Biochemist: The target is a PD-(D/E)XK nuclease family transposase from the Terrabacteria group.

Target sequence: MLDKFLFDEAMDDPENVKTMLDIILSKKTNLKHPPQTEKEQRTSTDNRQIRLDVYAMDEDDVIYEVEAQKENTHNLPKRSLLYQGIIDSKLLPPGVIDFNLLNEVLIVLITPFDLFGYDLYRYTFQMRCEEVPELKLDDGATRIFLNTRGKHPE

Starting minibinder sequence: MTRHERLKKLTRRFARNSVRLMAKYYPEKFPENFDDDDVEEIVDEIQAEVGESNDPLKFFNLTIRFMREVEQ

Co-folded model of the target and the binder:
């Protein structure tokens, strides 16, 4: 059983969601709508129901999805990719050809273990060019893994 | 107010709200007549573990850990 009841209760307060995002991102966020919690999402081609812990959008149409995970199921990187795909699939209606309309999406996974083993509080992943490592693809996709047992900020 | 000072206030407020939720839903794990002074004591203990850095993310992470410990 997932031990995240108190987290879910805290996230029912929009001010707590805003505070969490501000802390994680080290900036001020202004939410466009009240956040959605435990929202059930289903794609038109997938019978799997995906429950999201926190889904929010800011005034710049940046989307934030936050999940608290208790257990290392050894598939969390792929799980974050699936969440990105589900969110993206809902952002462009059929017939829209301007792909610049895709929102920036930040996916945050909060875990009580160090998924990557560097004792960091936070790991941030964005696509980069392998041949020119300083060159970001800048596709608007960011995945953040918070390690609540972390010992170092960087 | 600086960004750092703002984040420090926000993280302390979040911790206070979280402790109140813990006491609301798990009253058997908290003293009888748990009040705002008791909330402040717990938040001060979390702040002490954060240390001199006053790192807002560490404060947030410790608050999340405490929630999970209370639920066990």
């Amino acid at each position: 059983m997932l031990d995240k009841f108190l987290f879910d209760e805290a996230m029912d307060d929009p001010e707590n969601v805003k505070t969490m995002l501000d802390i994680i991102l080290s900036k001020k966020t202004n939410l466009k709508h009240p956040p959605q919690t435990e929202k059930e999402q289903r794609t038109s081609t997938d019978n799997r129901q995906i429950r999201l812990d926190v889904y929010a959008m800011d005034e710049d149409d940046v989307i934030y999805e936050v999940e608290a995970q208790k257990e290392n199921t050894h598939n969390l990187p792929k799980r974050s990719l699936l969440y990105q795909g589900i969110i993206d699939s809902k952002l462009l209606p059929p017939g829209v050809i301007d792909f610049n309309l895709l929102n920036e999406v930040l996916i945050v996974l909060i875990t009580p273990f160090d998924l990557f083993g560097y004792d960091l509080y936070r790991y941030t992943f964005q696509m980069r060019c392998e041949e020119v490592p300083e060159l970001k693809l800048d596709d608007g996709a960011t995945r953040i893994f918070l390690n609540t047992r972390g010992k170092h900020p960087e | 107010m600086t960004r750092h000072e703002r984040l420090k206030k926000l993280t302390r407020r979040f911790a206070r709200n979280s402790v109140r939720l813990m006491a609301k839903y798990y009253p058997e794990k908290f003293p009888e007549n748990f009040d705002d002074d008791d909330v402040e004591e717990i938040v001060d203990e979390i702040q002490a573990e954060v240390g001199e850095s006053n790192d807002p993310l560490k404060f947030f992470n410790l608050t999340i850990r405490f929630m999970r410990e209370v639920e066990q």

All structures and binding outcomes here are computed predictions, with no measurements behind them.

Does L10→F + R65→N in the binder damage binding?

Structural biologist: It doesn't; predicted binding is about the same. R65 only grazes target T148 and R149, whereas N65 packs and hydrogen-bonds with both. Position 10 stays marginal, and binder R6 loses its salt bridge to target D22. The gains and losses may cancel. The starting design remains the parent sequence.

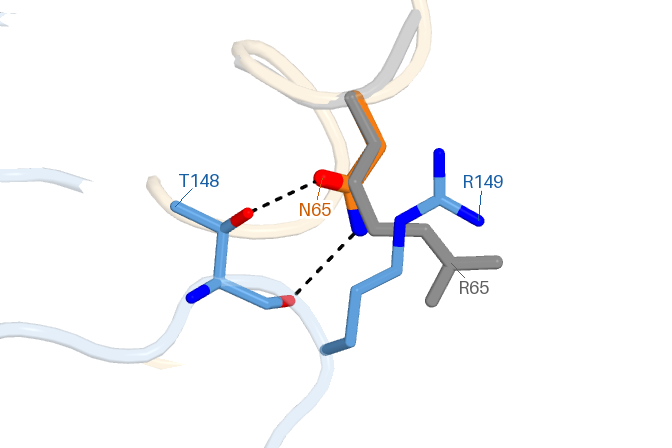
R65→N beside target T148 and R149, with the old side chain gray, the new one orange and target residues blue. The close-ups each come from a single predicted structure, whose polar contacts are dashed; the description keeps to bonds found in a majority of the models.

Biochemist: How would you classify the effect of R3→Q + L10→N on binding?

Structural biologist: Increased, in the prediction. Position 3 gives up a hydrogen bond to the backbone of target S26, and N10 merely brushes target T19, so the mutated residues' contacts don't explain it. Elsewhere, binder P56 and L57 gain packing against target I23, which may help. This mutant becomes the parent sequence.

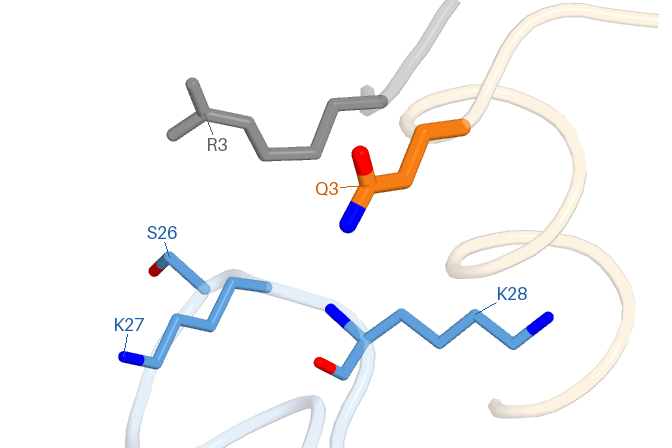
R3→Q near target S26, K27 and K28.

Biochemist: Does D55→E + F60→W improve binding, or is it a liability?

Structural biologist: It's a predicted liability. Binder F60, in helix 3, sits against hydrophobic target M20, I23 and I110. Tryptophan keeps those and reaches target F7, while E55 in the loop meets target P153. However, binder L57 loses target L146, so the larger ring may disturb neighbouring packing. Neither mutation is kept.

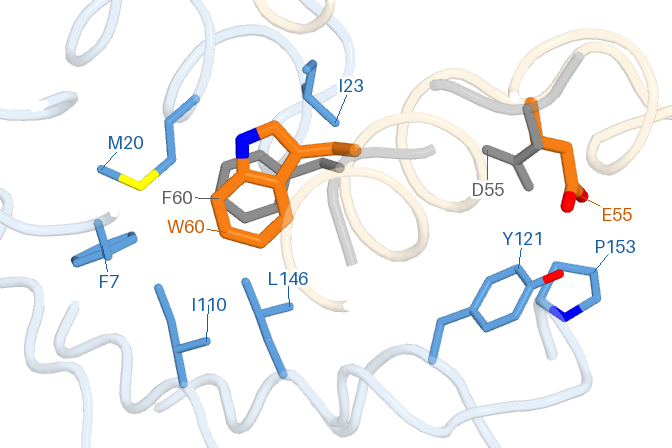
F60→W and D55→E with target F7, M20, I23, I110 and P153.

Biochemist: Summarise the binding consequence of L57→V + F60→Y.

Structural biologist: Greatly reduced predicted binding, with no reliable placement of the binder. In the parent sequence, L57 lies against target I23, Y121, R122 and L146. Valine has less reach, and tyrosine would bring a hydroxyl into the greasy surroundings of binder F60. Either could be responsible.

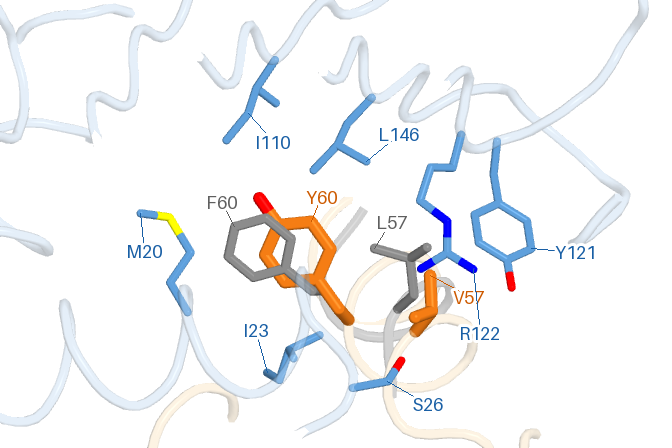
L57→V and F60→Y among target M20, I23, I110, Y121, R122 and L146.

Biochemist: With F60→L + M67→V, is binding tightened or loosened?

Structural biologist: Much loosened, by the look of the model. L60 retains target M20 and I23 but trades I110 for I24. Further along helix 3, M67 rests on target L6, whereas V67 finds no lasting partner. The smaller side chains probably cover this hydrophobic surface less well.

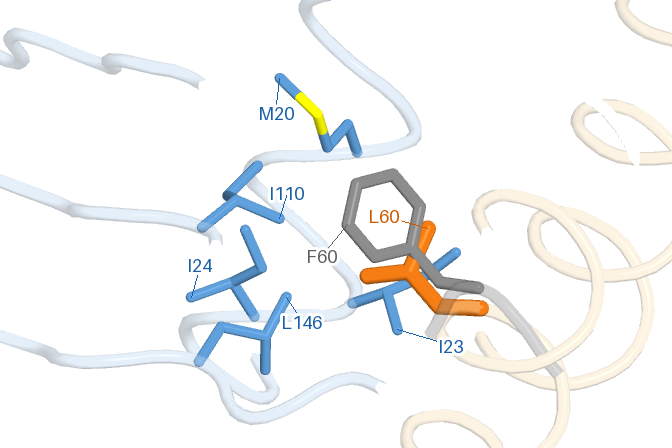
F60→L beside target M20, I23, I24 and I110.

Biochemist: Assess whether N10→T + K58→W damages binding.

Structural biologist: It does; predicted binding suffers badly. Position 10 still only skims target T19. W58 keeps the lysine's contact with target Y121 and adds G150 and H152. Meanwhile, binder P56 loses target I23, and binder N61 loses its hydrogen bond to the backbone of target N147. Accommodating tryptophan may shift helix 3, though neither mutation is isolated.

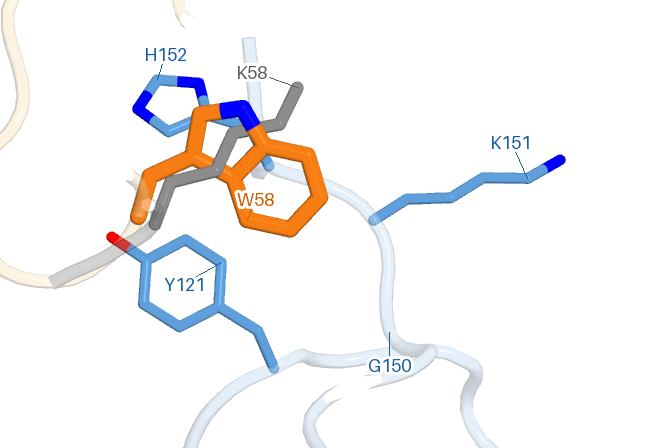
K58→W near target Y121, G150 and H152.

Biochemist: Is binding increased, decreased or unchanged with Y26→F + L62→P?

Structural biologist: Sharply decreased in the prediction, which gives no dependable complex. Binder Y26, in a loop, contacts target L6 and hydrogen-bonds to the backbone of target K4; phenylalanine lacks its hydroxyl. Binder L62 hardly meets the target, but proline has no backbone amide hydrogen and could disrupt helix 3.

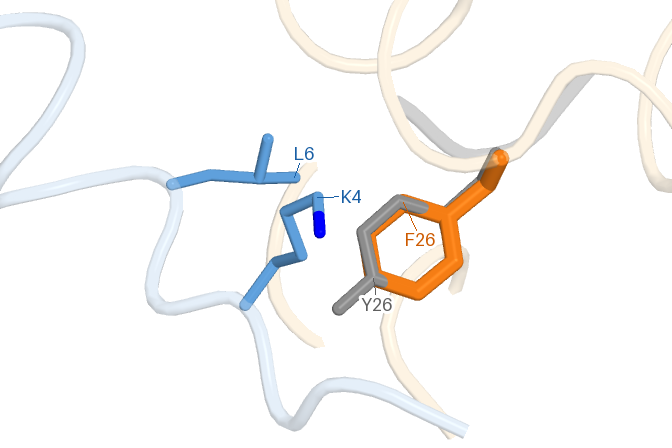
Y26→F laid onto the parent sequence's pose, beside target K4 and L6.

Biochemist: Is F60→Y + E71→N an improvement or a liability?

Structural biologist: A severe predicted liability, leaving the binding mode uncertain. Tyrosine again puts a polar group where binder F60 meets hydrophobic residues. Binder E71 lies against target F5 and L6 and hydrogen-bonds to the L6 backbone, which the shorter asparagine may not reach. Both Y60 mutants fare poorly, but each carries another mutation.

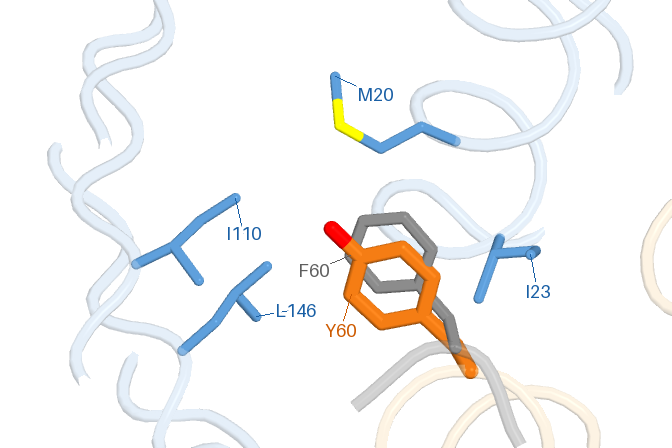
F60→Y with target M20, I23, I110 and L146.

Biochemist: What is the consequence of L7→K + Y25→I?

Structural biologist: Far weaker predicted binding, without a convincing docked arrangement. Both sit in helix 1. Binder L7 packs against target D22 and I23, while Y25 contacts target K4, L6 and E9, hydrogen-bonding to E9. Lysine may place charge too near the hydrophobic patch, and isoleucine has neither tyrosine's reach nor its hydroxyl.

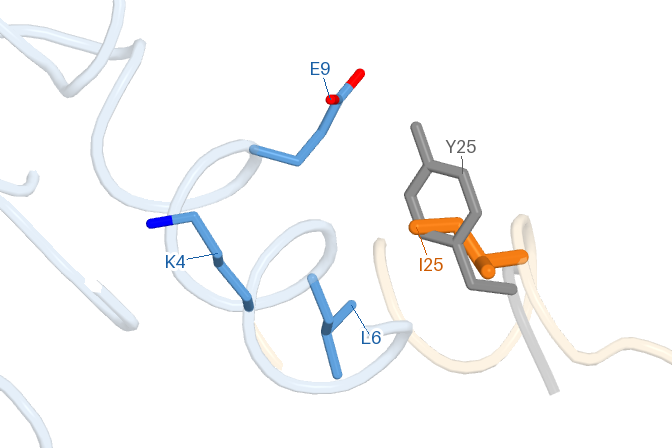
Y25→I beside target K4, L6 and E9.

Biochemist: Does L21→Y + N61→Q tighten or loosen binding?

Structural biologist: It's predicted to loosen it greatly, and the mutant's contacts can't be assigned with confidence. Binder L21 fits against target E9 and A10, where tyrosine may be too bulky. Binder N61 bonds to the backbone of target N147, and glutamine's extra methylene could misalign that amide.

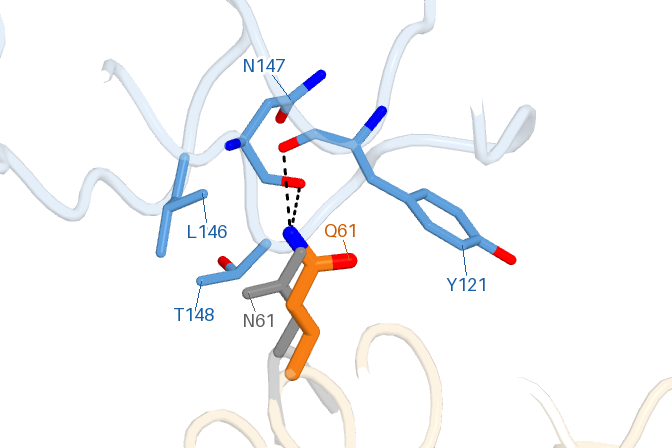
N61→Q near target Y121, L146, N147 and T148.

Biochemist: Does L7→H + M67→V harm binding?

Structural biologist: It does; computed binding falls steeply, and no trustworthy pose emerges. Histidine is a more polar partner than leucine for target I23, and valine may fall short of target L6. Both positions also changed in earlier poor mutants, so the blame can't be divided. The parent sequence still carries only R3→Q + L10→N.

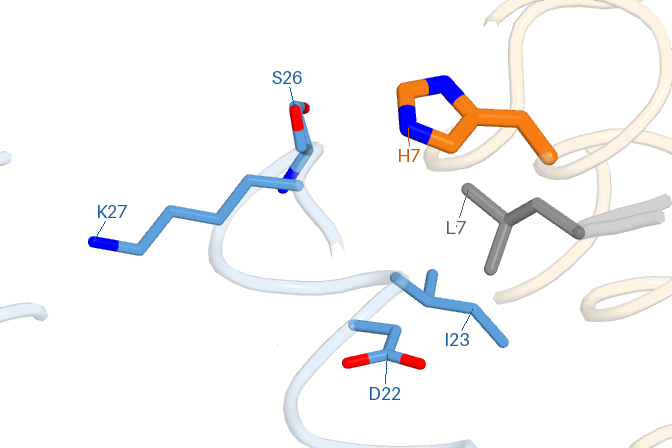
L7→H beside target D22, I23, S26 and K27.

Biochemist: Classify the effect of N61→L + R68→W.

Structural biologist: Predicted binding is increased. L61 gives up the hydrogen bond to target N147 but nestles against target Y121, L146 and T148. Binder R68 touches target F5 and bonds to the backbone of target A68 and Q69; W68 instead spreads over target A68, K70, I110, T111 and P112. Broader nonpolar packing seems to outweigh the lost hydrogen bonds, though neither mutation can take sole credit. Both join the parent sequence.

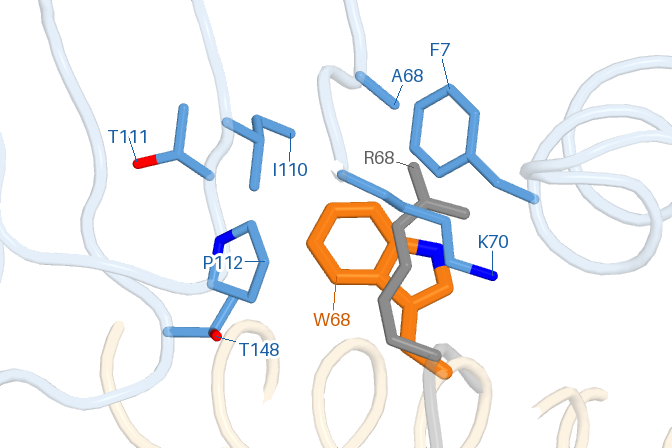
R68→W among target A68, K70, I110, T111 and P112.

Biochemist: Does M22→L + Y25→V help binding, or is it a liability?

Structural biologist: It's a liability in the model. L22 maintains the methionine's contact with target L6. Binder Y25 spans target F5, L6 and E9, but V25 reaches only L6, and binder E71 loses its hydrogen bond to the backbone of target F5. Thinner coverage of this target helix is a plausible cause.

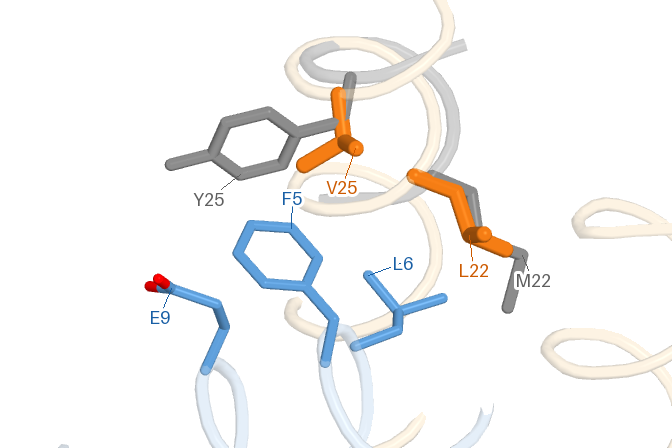
Y25→V and M22→L with target F5, L6 and E9.

Biochemist: Sum up what Q3→R + T11→A does to binding.

Structural biologist: Predicted binding is essentially unaltered. Position 3 stays on the fringe with either residue. Binder T11 leans on target I23, which alanine scarcely reaches, while binder L7, L57 and F60 pick up target S26, I24 and M11, respectively. Those contacts may compensate. The parent sequence stays as it is.

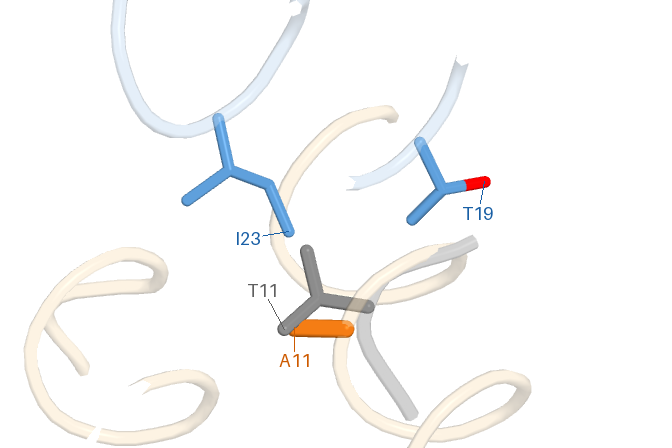
T11→A near target T19 and I23.

Biochemist: With Q3→R + W68→F, is binding tighter or looser?

Structural biologist: Seemingly neither, as modelled. R3, like glutamine, only grazes target K28. F68 holds on to target A68, K70 and P112 while letting go of I110 and T111, suggesting that a smaller aromatic ring supplies much of the useful packing. The parent sequence keeps Q3 and W68.

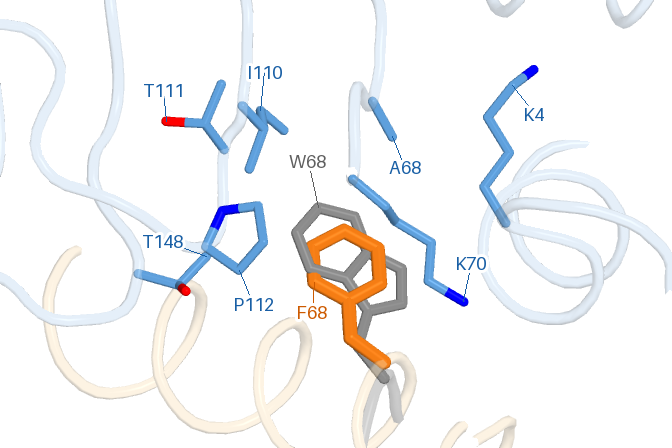
W68→F beside target A68, K70, I110, T111 and P112.

Biochemist: Assess whether M22→Y + Y26→V damages binding.

Structural biologist: It does; binding is expected to suffer greatly. Binder M22 and Y26 both contact target L6. Y22 still does, but V26 has no persistent contact with the target. Losing the loop's aromatic ring may leave target L6 less enclosed, or the bulkier residue at 22 may fit poorly.

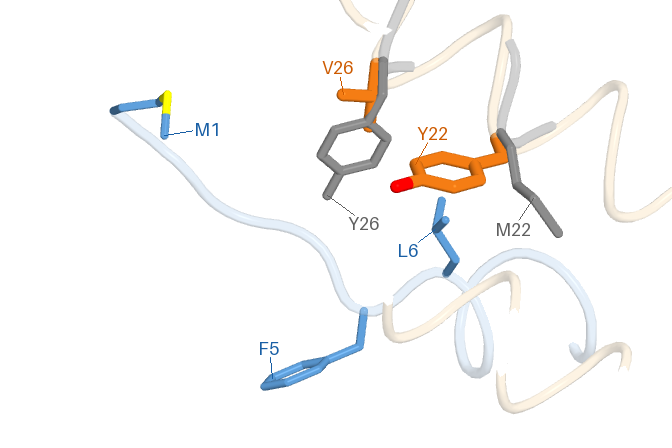
Y26→V and M22→Y with target M1, F5 and L6.

Biochemist: Does K58→Y + E71→V leave binding increased, decreased or unchanged?

Structural biologist: Decreased, according to the prediction. Y58 keeps target Y121 and adds H152. V71 touches target D3 and L6, but forfeits the glutamate's hydrogen bonds to the backbone of target F5 and L6 and its salt bridge with target K70. That polar anchoring probably matters more than the added packing.

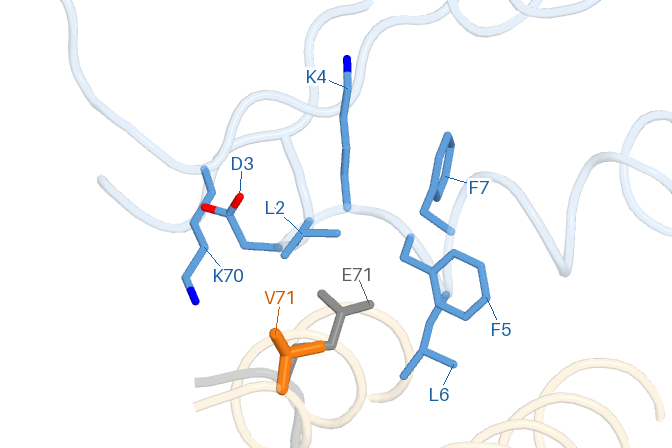
E71→V near target D3, K4, F5, L6 and K70.

Biochemist: Does I64→L + M67→F improve binding, or is it a liability?

Structural biologist: Neither; it's predicted to be about neutral. L64 stays on target F7 and exchanges T148 for I110. F67 keeps target L6 and adds F7 and A10. In turn, binder M22 loses target L6 and binder F60 loses target I110, so packing appears simply redistributed. Neither mutation is carried forward.

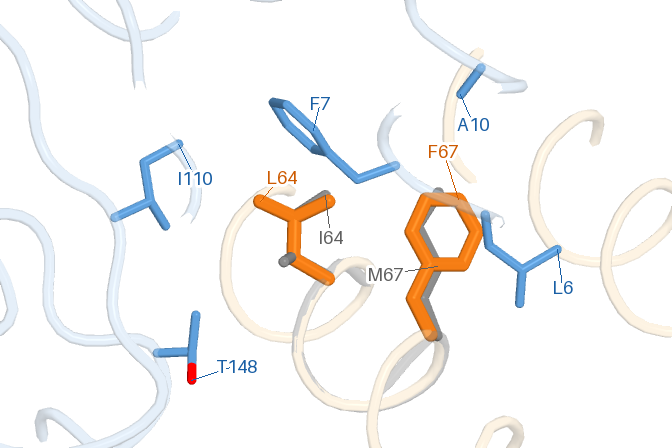
M67→F and I64→L among target L6, F7, A10, I110 and T148.

Biochemist: Which design ranks best overall?

Structural biologist: The one carrying R3→Q + L10→N + N61→L + R68→W, with a confidently modelled interface and far better predicted binding than the start.

Its sequence: MTQHERLKKNTRRFARNSVRLMAKYYPEKFPENFDDDDVEEIVDEIQAEVGESNDPLKFFLLTIRFMWEVEQ

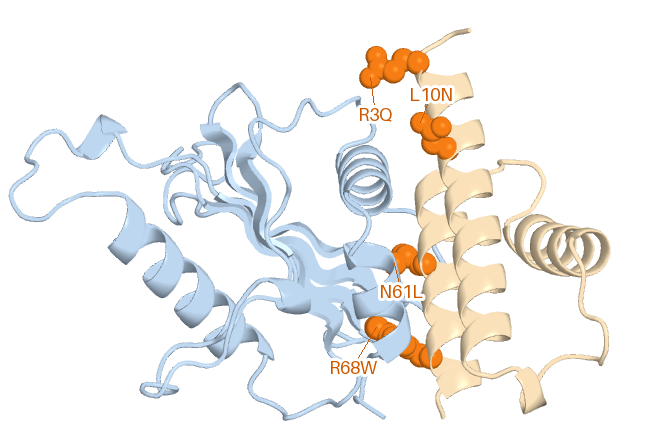
The whole final complex, with the target pale blue, the binder pale orange and side chains that differ from the start as orange spheres.

Biochemist: What does this target want from a binder?

Structural biologist: The predictions favor broad hydrophobic packing from helix 3, though paired mutations make each position's preference an inference. Binder L57 and F60 cover the region around target I23, L61 meets target Y121 and L146, and tryptophan or phenylalanine at 68 lies against target P112. Positions 64 and 67 accept isoleucine with methionine, or leucine with phenylalanine.

They also favor surrounding target L6 with binder M22, Y25, Y26 and M67, while glutamate at 71 engages the nearby target backbone and K70. In helix 1, leucines at 7 and 21 look worth keeping, whereas position 3 appears tolerant.

The changes to avoid, judging by the poorer mutants, are tyrosine, tryptophan or leucine at 60, beta-branched side chains at 25, 26, 57, 67 or 71, polar residues at 7, large aromatics at 58 and proline within helix 3. Extra contacts alone don't improve predicted binding, especially when existing packing or polar anchoring is lost in exchange.